# Reading a minibinder interface on a bacterial methyltransferase

The surface this binder covers on demethylrebeccamycin-D-glucose O-methyltransferase, a bacterial enzyme, is built around strands that expose aromatic and other nonpolar side chains. A helix and several loops border them and bring charged groups within reach. The binder is a helical miniprotein of 77 residues.

Target sequence: MTMDTPFTDKYDKAFLLDAMMGPNAMRIMEEMAHDLPLSPGMRVLDLGCGMGISSILLAEKFDVTVFAADLWIAPAENAKRFASLGLGSQIFPFLVDATQEIPFAQDSFDMILSVDAYQYFGANETMLPKLLPLVKPGGHVAVAVPGFNQDFPEGGLPPEIRPYWTPEWYFYSPGWWRALWAKEPGLEITVLREMDSCQQAWDEWLKSPNPYAQGDRAMMDAGAGKYFNIIQLVGRKV

Starting binder sequence: MTSEELASRIGQFALLRNLKAYQAGELDGEEADRYIEPILRELARGIKTNGDRDRLEEIYAALTDEQKARLRELLAE

Structure prediction before any mutation:
Amino acid sequence: MTMDTPFTDKYDKAFLLDAMMGPNAMRIMEEMAHDLPLSPGMRVLDLGCGMGISSILLAEKFDVTVFAADLWIAPAENAKRFASLGLGSQIFPFLVDATQEIPFAQDSFDMILSVDAYQYFGANETMLPKLLPLVKPGGHVAVAVPGFNQDFPEGGLPPEIRPYWTPEWYFYSPGWWRALWAKEPGLEITVLREMDSCQQAWDEWLKSPNPYAQGDRAMMDAGAGKYFNIIQLVGRKV
Amino acid sequence: MTSEELASRIGQFALLRNLKAYQAGELDGEEADRYIEPILRELARGIKTNGDRDRLEEIYAALTDEQKARLRELLAE
């Protein structure tokens, strides 16, 4: 079997760098989606899509219809980006604050996906009960969130992280996320793992001209990255 | 009003907020129509699924005549 070139490697590097809002979400989505039951024509929600590079991957590689939801990037801005790639009839951007109203009917989606966004609105016991009604019977919720590769003891974070960290990162361990998702009876956890793409997605992000990437570079130079992971969780609606 | 009817109404207003965000983005007419159609389809899907038809006048007030006609078609599907 010949090795397949990752879809993400085919995209213009400058395009991806300009559209990254953190570790390369196209790379992360490509890994997460590889083993998901995605089929052409499925309706998927990309929740917290940012500038939409995860949505582009879903549409182009898996031929799904993408509802690209974000709080921060205006839907018309994303619409122009998707149209420039010929994807304007396949990716539909929406303005969504997931902590407020989510503007879709029950059973709307075969799958809800979220890359480097879910931690901001889902690190609680209320988000899964809110999302699950939007998922068709037998569908899935799949998230990839940045976090820590271990629990830290009382007394705080390592010195490599502490000067840069705030509570608003919502970085937790895989065990922390497992304990949270296990509380939801409507969901069966089918995947919990640290993602292999973590290092590459970070390396690609740190090349971005985005000012936040410049700040993250100082942190990574200090050695904080040895404590970081990207955690994949997948659950099936029961 | 039941809890399901209230939730449906809140979702409908969130979809209308999306319509306004597209209008504010200054898309040309053909581009705007492409992205307005999915909003109309999600409005119709929500109305059909939750059965909440009582406030259609408020929804229609946010739509052009062409959009109203399209929504009526979608509701009849």

Every structure and binding outcome here is a computed prediction, and none comes from an assay.

Each variant applies its swaps to the current lead, the best design so far. Residues of the enzyme are always marked as the target's, and all others belong to the binder.

At the start, the binder's second helix lays A14 and L15 against target P103, while N18 and Y22 hydrogen-bond to the target backbone. In the following loop, L27 rests on target A76 and K80. The third helix places P38 on target F92 and pairs E42 with target R43.

## 1. L15I+E42K

What happens when L15I reshapes a nonpolar side chain in the second helix and E42K reverses a charge in the third? The variant underperforms severely in silico.

L15 had rested on target F94 and P103, while E42 formed a salt bridge with target R43 and lay against target F67 and F104. Now the binder cannot be placed reliably. Repulsion between lysine and arginine is a plausible cause, though the isoleucine may contribute.

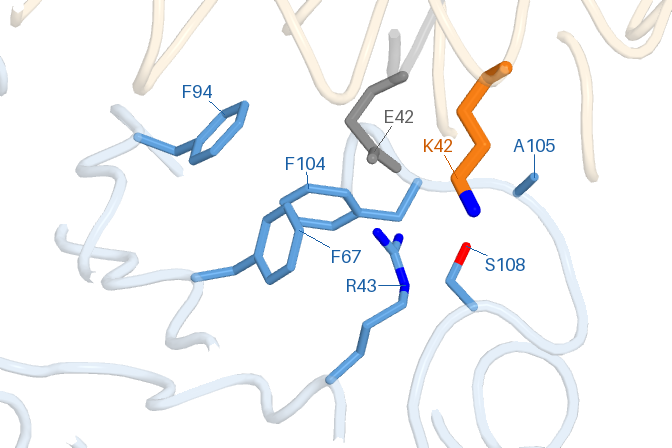
E42K, overlaid on the earlier pose, with the old side chain in gray, the new one in orange and target residues including R43, F67 and F104 in blue. The close-ups each come from a single predicted structure, whose polar contacts are dashed; some don't hold up in repeat predictions, and the text doesn't count them.

## 2. Y35Q+E42K

How does E42K fare alongside Y35Q, also in the third helix? This pair is predicted to be strongly deleterious.

Y35 had touched target A79 and G88 and hydrogen-bonded to the backbone of the former. With glutamine replacing that ring, no dependable binding pose emerges. E42K is the common suspect in both variants so far, although neither tests it alone.

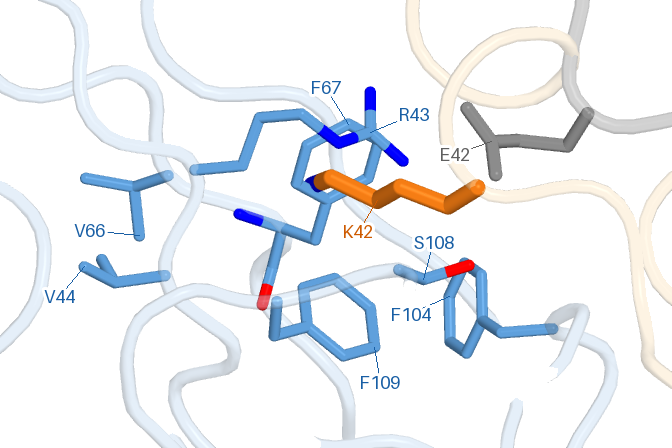
E42K, superimposed on the earlier pose, near target R43, F67 and F104.

## 3. P38L+E42D

What if E42D keeps the negative charge while P38L enlarges a side chain one turn away? The variant underperforms the starting design in silico, though less severely than the lysine variants.

P38 had sat on target F92, and the new pose is too uncertain to read. Aspartate is one carbon shorter than glutamate and may reach target R43 poorly, or leucine may crowd the aromatic surface.

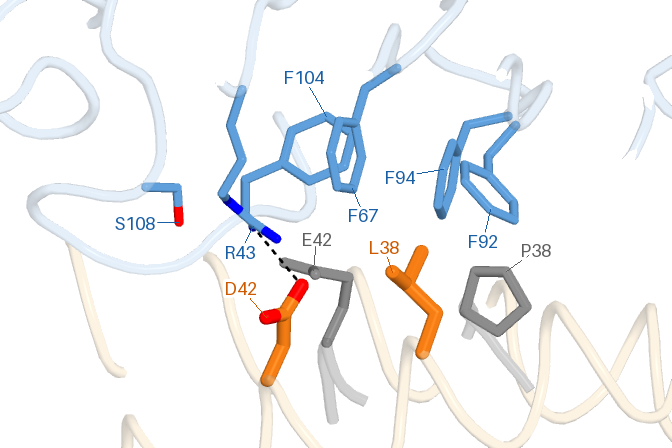
P38L+E42D beside target R43, F67, F92 and F94.

## 4. I10R+E26D

What comes of the loop swaps I10R and E26D? Together they are predicted to be beneficial, and the variant becomes the current lead.

E26 had no lasting contact, whereas D26 forms a salt bridge with target K80. R10 only grazes target E101, against which I10 had rested. Elsewhere, F13 meets target E101 and P38 reaches target F94, while Y22 loses its packing against target P93. The shorter acid may present its charge better to the target helix, but its effect cannot be separated from that of I10R.

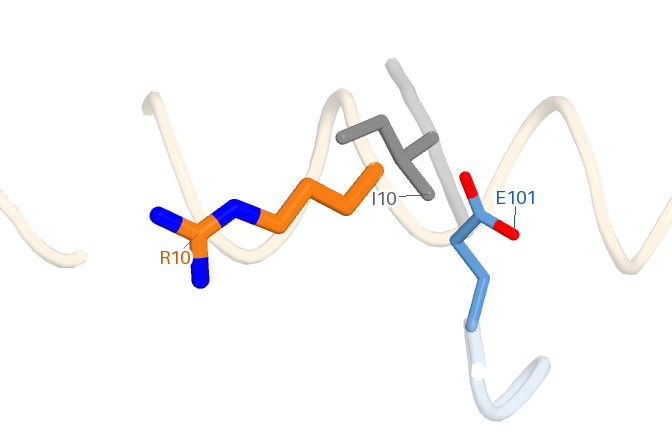
I10R next to target E101.

## 5. L27E+E31D

How does the current lead respond to L27E in the loop and E31D in the third helix? The pair is predicted to be roughly neutral and is not kept.

Glutamate gives up the contacts of L27 with target A76 and K80, and position 31 stays off the target with either acid. L15 gains contact with target F94, but N18 loses it, and Y22 loses its hydrogen bond to target P93. The contacts do not explain why these losses cost so little.

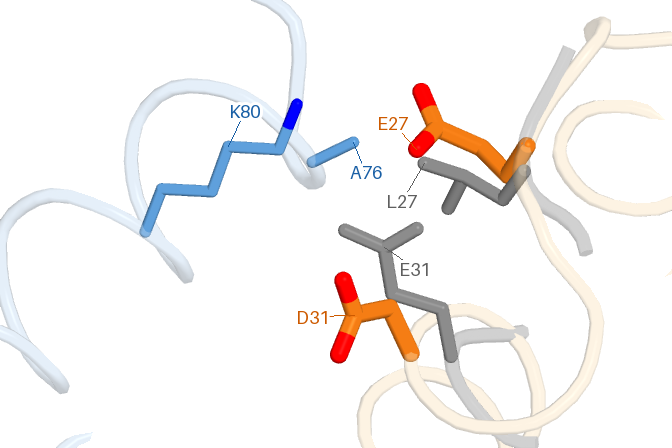
L27E+E31D near target A76 and K80, with the old binder overlaid on the new pose.

## 6. E31P+R34T

What do E31P and R34T do to the early part of the third helix? The resulting variant underperforms in silico.

Neither position holds a steady contact before or after. Yet F13 leaves target E101, Y22 leaves target A76 and L27 leaves target K80, while R45 gains a hydrogen bond to the backbone of target D107. Proline restricts the backbone and threonine favors helices less than arginine does, so the swaps may shift the residues that do touch the target.

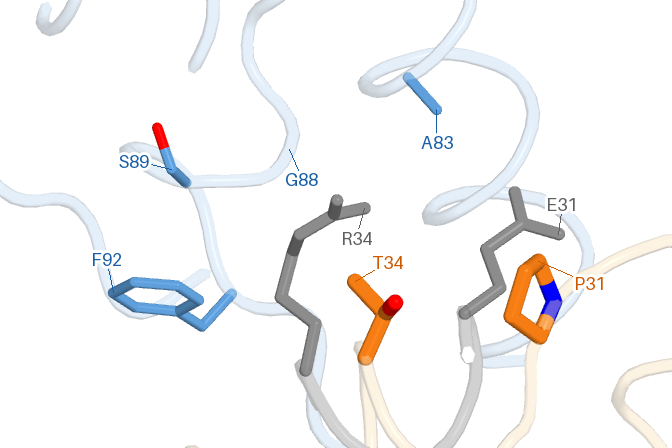
E31P+R34T with target A83, G88, S89 and F92.

## 7. A14E+A21F

What follows when A14E and A21F replace alanines in the second helix? The change is predicted to be deleterious.

A14 had nestled against target E101, I102 and P103, but E14 only brushes that loop. F21 contacts target L95, where A21 had contacted target P75. R10 gains a salt bridge with target E101, while F13 loses its contact there and P38 leaves target F94. Small side chains may be what lets this helix lie close.

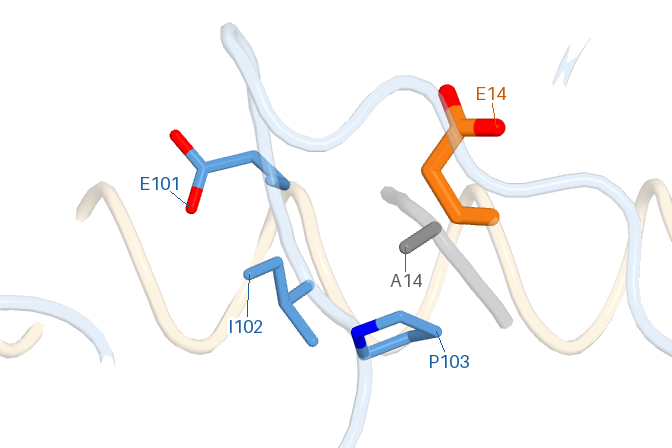
A14E beside target E101, I102 and P103.

## 8. F13Y+D26E

What is the effect of adding a hydroxyl with F13Y and restoring the longer acid with D26E? In silico, the variant underperforms by a wide margin.

These loop positions had supplied packing against target E101 and the salt bridge with target K80, respectively. Now no reliable pose is found. The starting design docked with E26, so the reversal alone seems an incomplete explanation, and the tyrosine or the combination may matter.

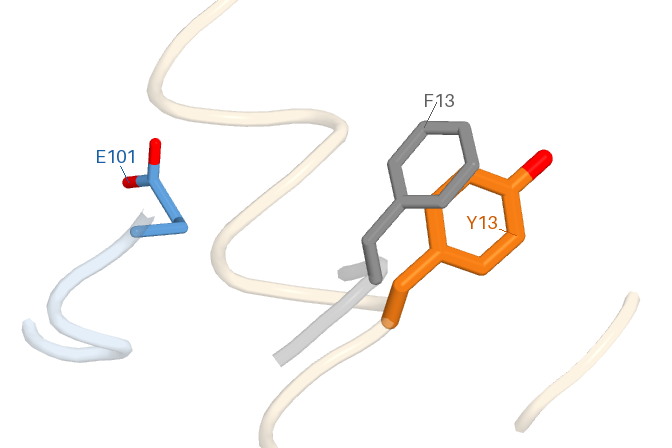
F13Y near target E101.

## 9. L15E+G46F

What if L15E puts a charge in the second helix while G46F puts a ring in the third? This variant greatly outperforms the current lead in silico and takes its place.

G46 had no steady contact, but F46 lies against target F104 and A105. T49 also reaches target A105 and Q106, and A14 gains a backbone hydrogen bond to target E101. Position 15 trades packing on target P103 for a place near the like charge of target E101, which would ordinarily be unfavorable. The ring offers the more obvious explanation, but paired swaps cannot establish that.

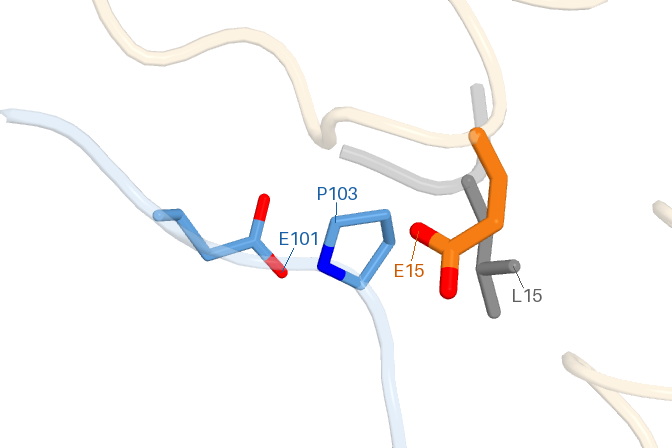
L15E alongside target E101 and P103.

## 10. N18Y+R34Q

Where do N18Y in the second helix and R34Q in the third take the design? They are predicted to be highly deleterious.

N18 had fitted against target F94 and L95 and hydrogen-bonded to the latter's backbone, whereas R34 had no stable partner. The variant has no trustworthy pose. N18Y is the likelier cause, since a bulky tyrosine cannot put a polar group where the compact amide did.

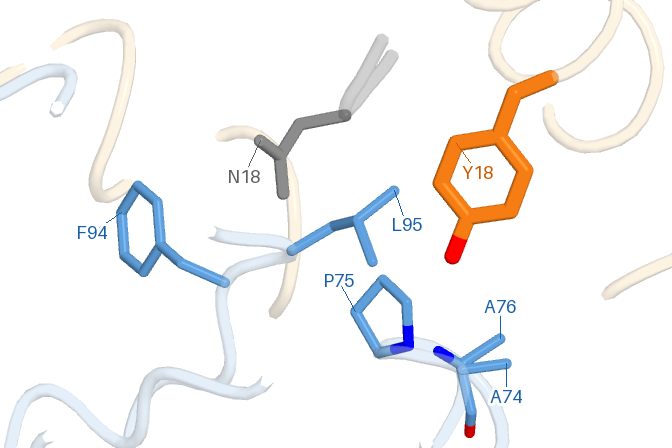
N18Y, overlaid on the earlier pose, among target P75, F94 and L95.

## 11. Q12F+Y35L

How does the design fare with Q12F in a loop and Y35L in the third helix? It underperforms heavily in silico.

Q12 had skimmed target E101, and F12 finds no steady contact. L35 keeps the tyrosine's contact with target A79 and adds target A76, but L27 loses target K80 and P38 loses target F94. Leucine may seat the helix differently, and the unpartnered phenylalanine may carry its own cost.

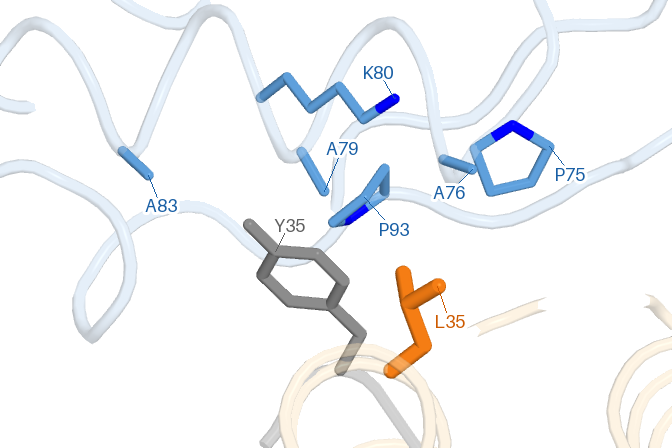
Y35L facing target A76, A79, K80 and P93.

## 12. P38V+F46G

What results from P38V and F46G, which exchange a proline for valine and remove the ring at position 46? The pair is predicted to be beneficial, and the variant becomes the current lead.

V38 covers target F92 and F94 as the proline did. G46 hardly reaches target A105, and T49 and N50 lose interactions with the same loop. Meanwhile, D26 renews its salt bridge with target K80, L27 meets target A79 and R34 hydrogen-bonds to the backbone of target G88.

Valine stays compact while supplying the backbone NH that proline lacks, which may help the helix settle. F46 is evidently dispensable here, hinting that L15E mattered in variant 9.

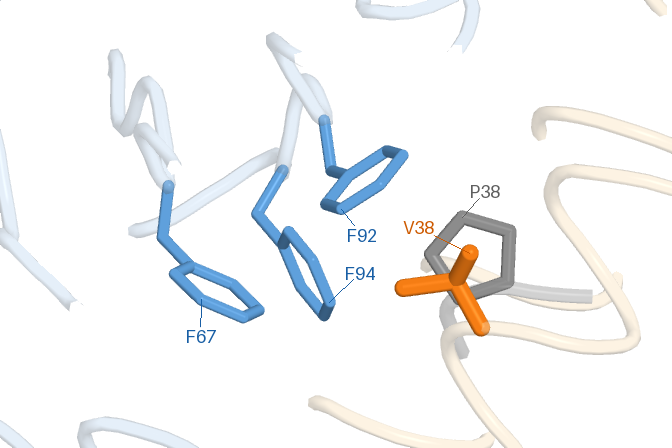
P38V with target F67, F92 and F94.

## 13. E15L+T49S

What happens when E15L restores the original leucine and T49S trims a side chain in the third helix? The variant underperforms the current lead in silico.

Leucine retains contact with target P103 and removes the like-charge pairing with target E101. Position 49 remains marginal either way. However, R55 in the fourth helix loses its salt bridge with target E101, A21 leaves target P75 and R34 loses its hydrogen bond. E15 may favor the overall pose in a way its own contacts do not reveal.

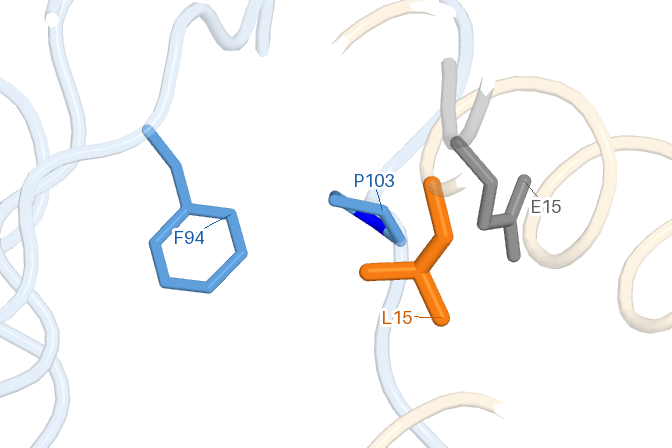
E15L beside target F94 and P103.

## 14. A14M+E15L

And if E15L comes with its neighbor A14M? The combination is predicted to be strongly deleterious.

M14 still touches target P103, and L15 contacts target F94 and P103, but the same interactions of A21, R34 and R55 disappear. These repeated losses point toward the shared E15L. The larger setback suggests that methionine at 14 costs more than serine at 49, consistent with limited room beside target P103.

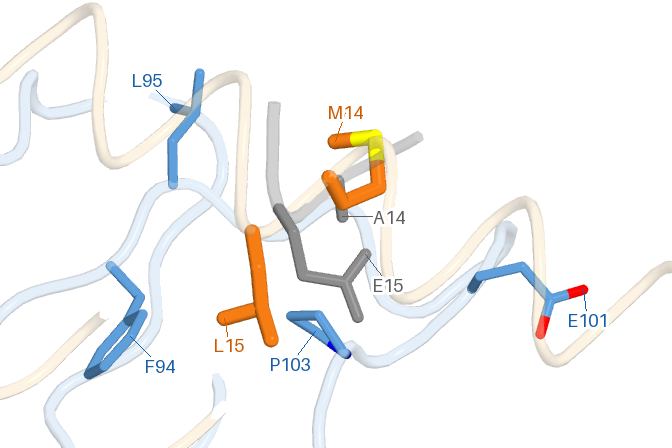
A14M+E15L near target F94, L95, E101 and P103.

## 15. N18D+R55Q

What do N18D, adding a negative charge to the second helix, and R55Q, removing a positive one from the fourth, do together? The variant underperforms sharply in silico.

N18 had bonded to the backbone of target L95, and R55 had paired with target E101. The binder's placement is now uncertain. Aspartate matches asparagine in size but its side chain cannot donate a hydrogen bond, and glutamine cannot form a salt bridge. Either loss could be responsible.

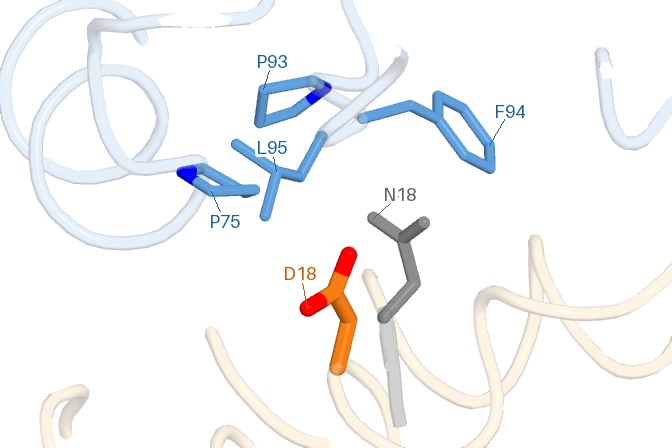
N18D among target P75, P93, F94 and L95.

## The resulting design and its lessons

The best design overall is variant 12, which carries I10R+L15E+E26D+P38V relative to the start. It far outperforms the starting design in silico, and its interface is predicted with confidence.

Final binder sequence: MTSEELASRRGQFAELRNLKAYQAGDLDGEEADRYIEVILRELARGIKTNGDRDRLEEIYAALTDEQKARLRELLAE

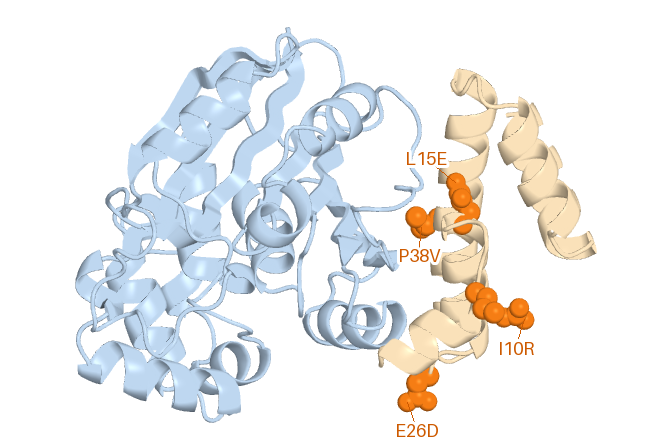
The whole final complex, with the target in pale blue, the binder in pale orange and the side chains that differ from the start as orange spheres.

Because the swaps come in pairs, preferences at single positions remain inferences. At the center, the predictions favor nonpolar cover for target F92 and F94, supplied by Y35, V38 and I39. Around it, they favor side chains that hydrogen-bond to the target backbone: N18 to target L95, Y22 to target P93, and R34 and Y35 to target G88.

Toward the edges, the favored design pairs E42 with target R43, D26 with target K80 and R55 with target E101. It keeps small alanines at 14 and 21, against target P103 and P75. Designs with glutamate at 15 also come out ahead of their leucine counterparts, despite the nearby target E101.

The predictions argue against lysine or aspartate at 42, replacing N18 or Y35, enlarging A14, and combining proline at 31 with threonine at 34. Above all, they favor helices that lie close to the target's aromatic strands, held by backbone hydrogen bonds and salt bridges of suitable reach.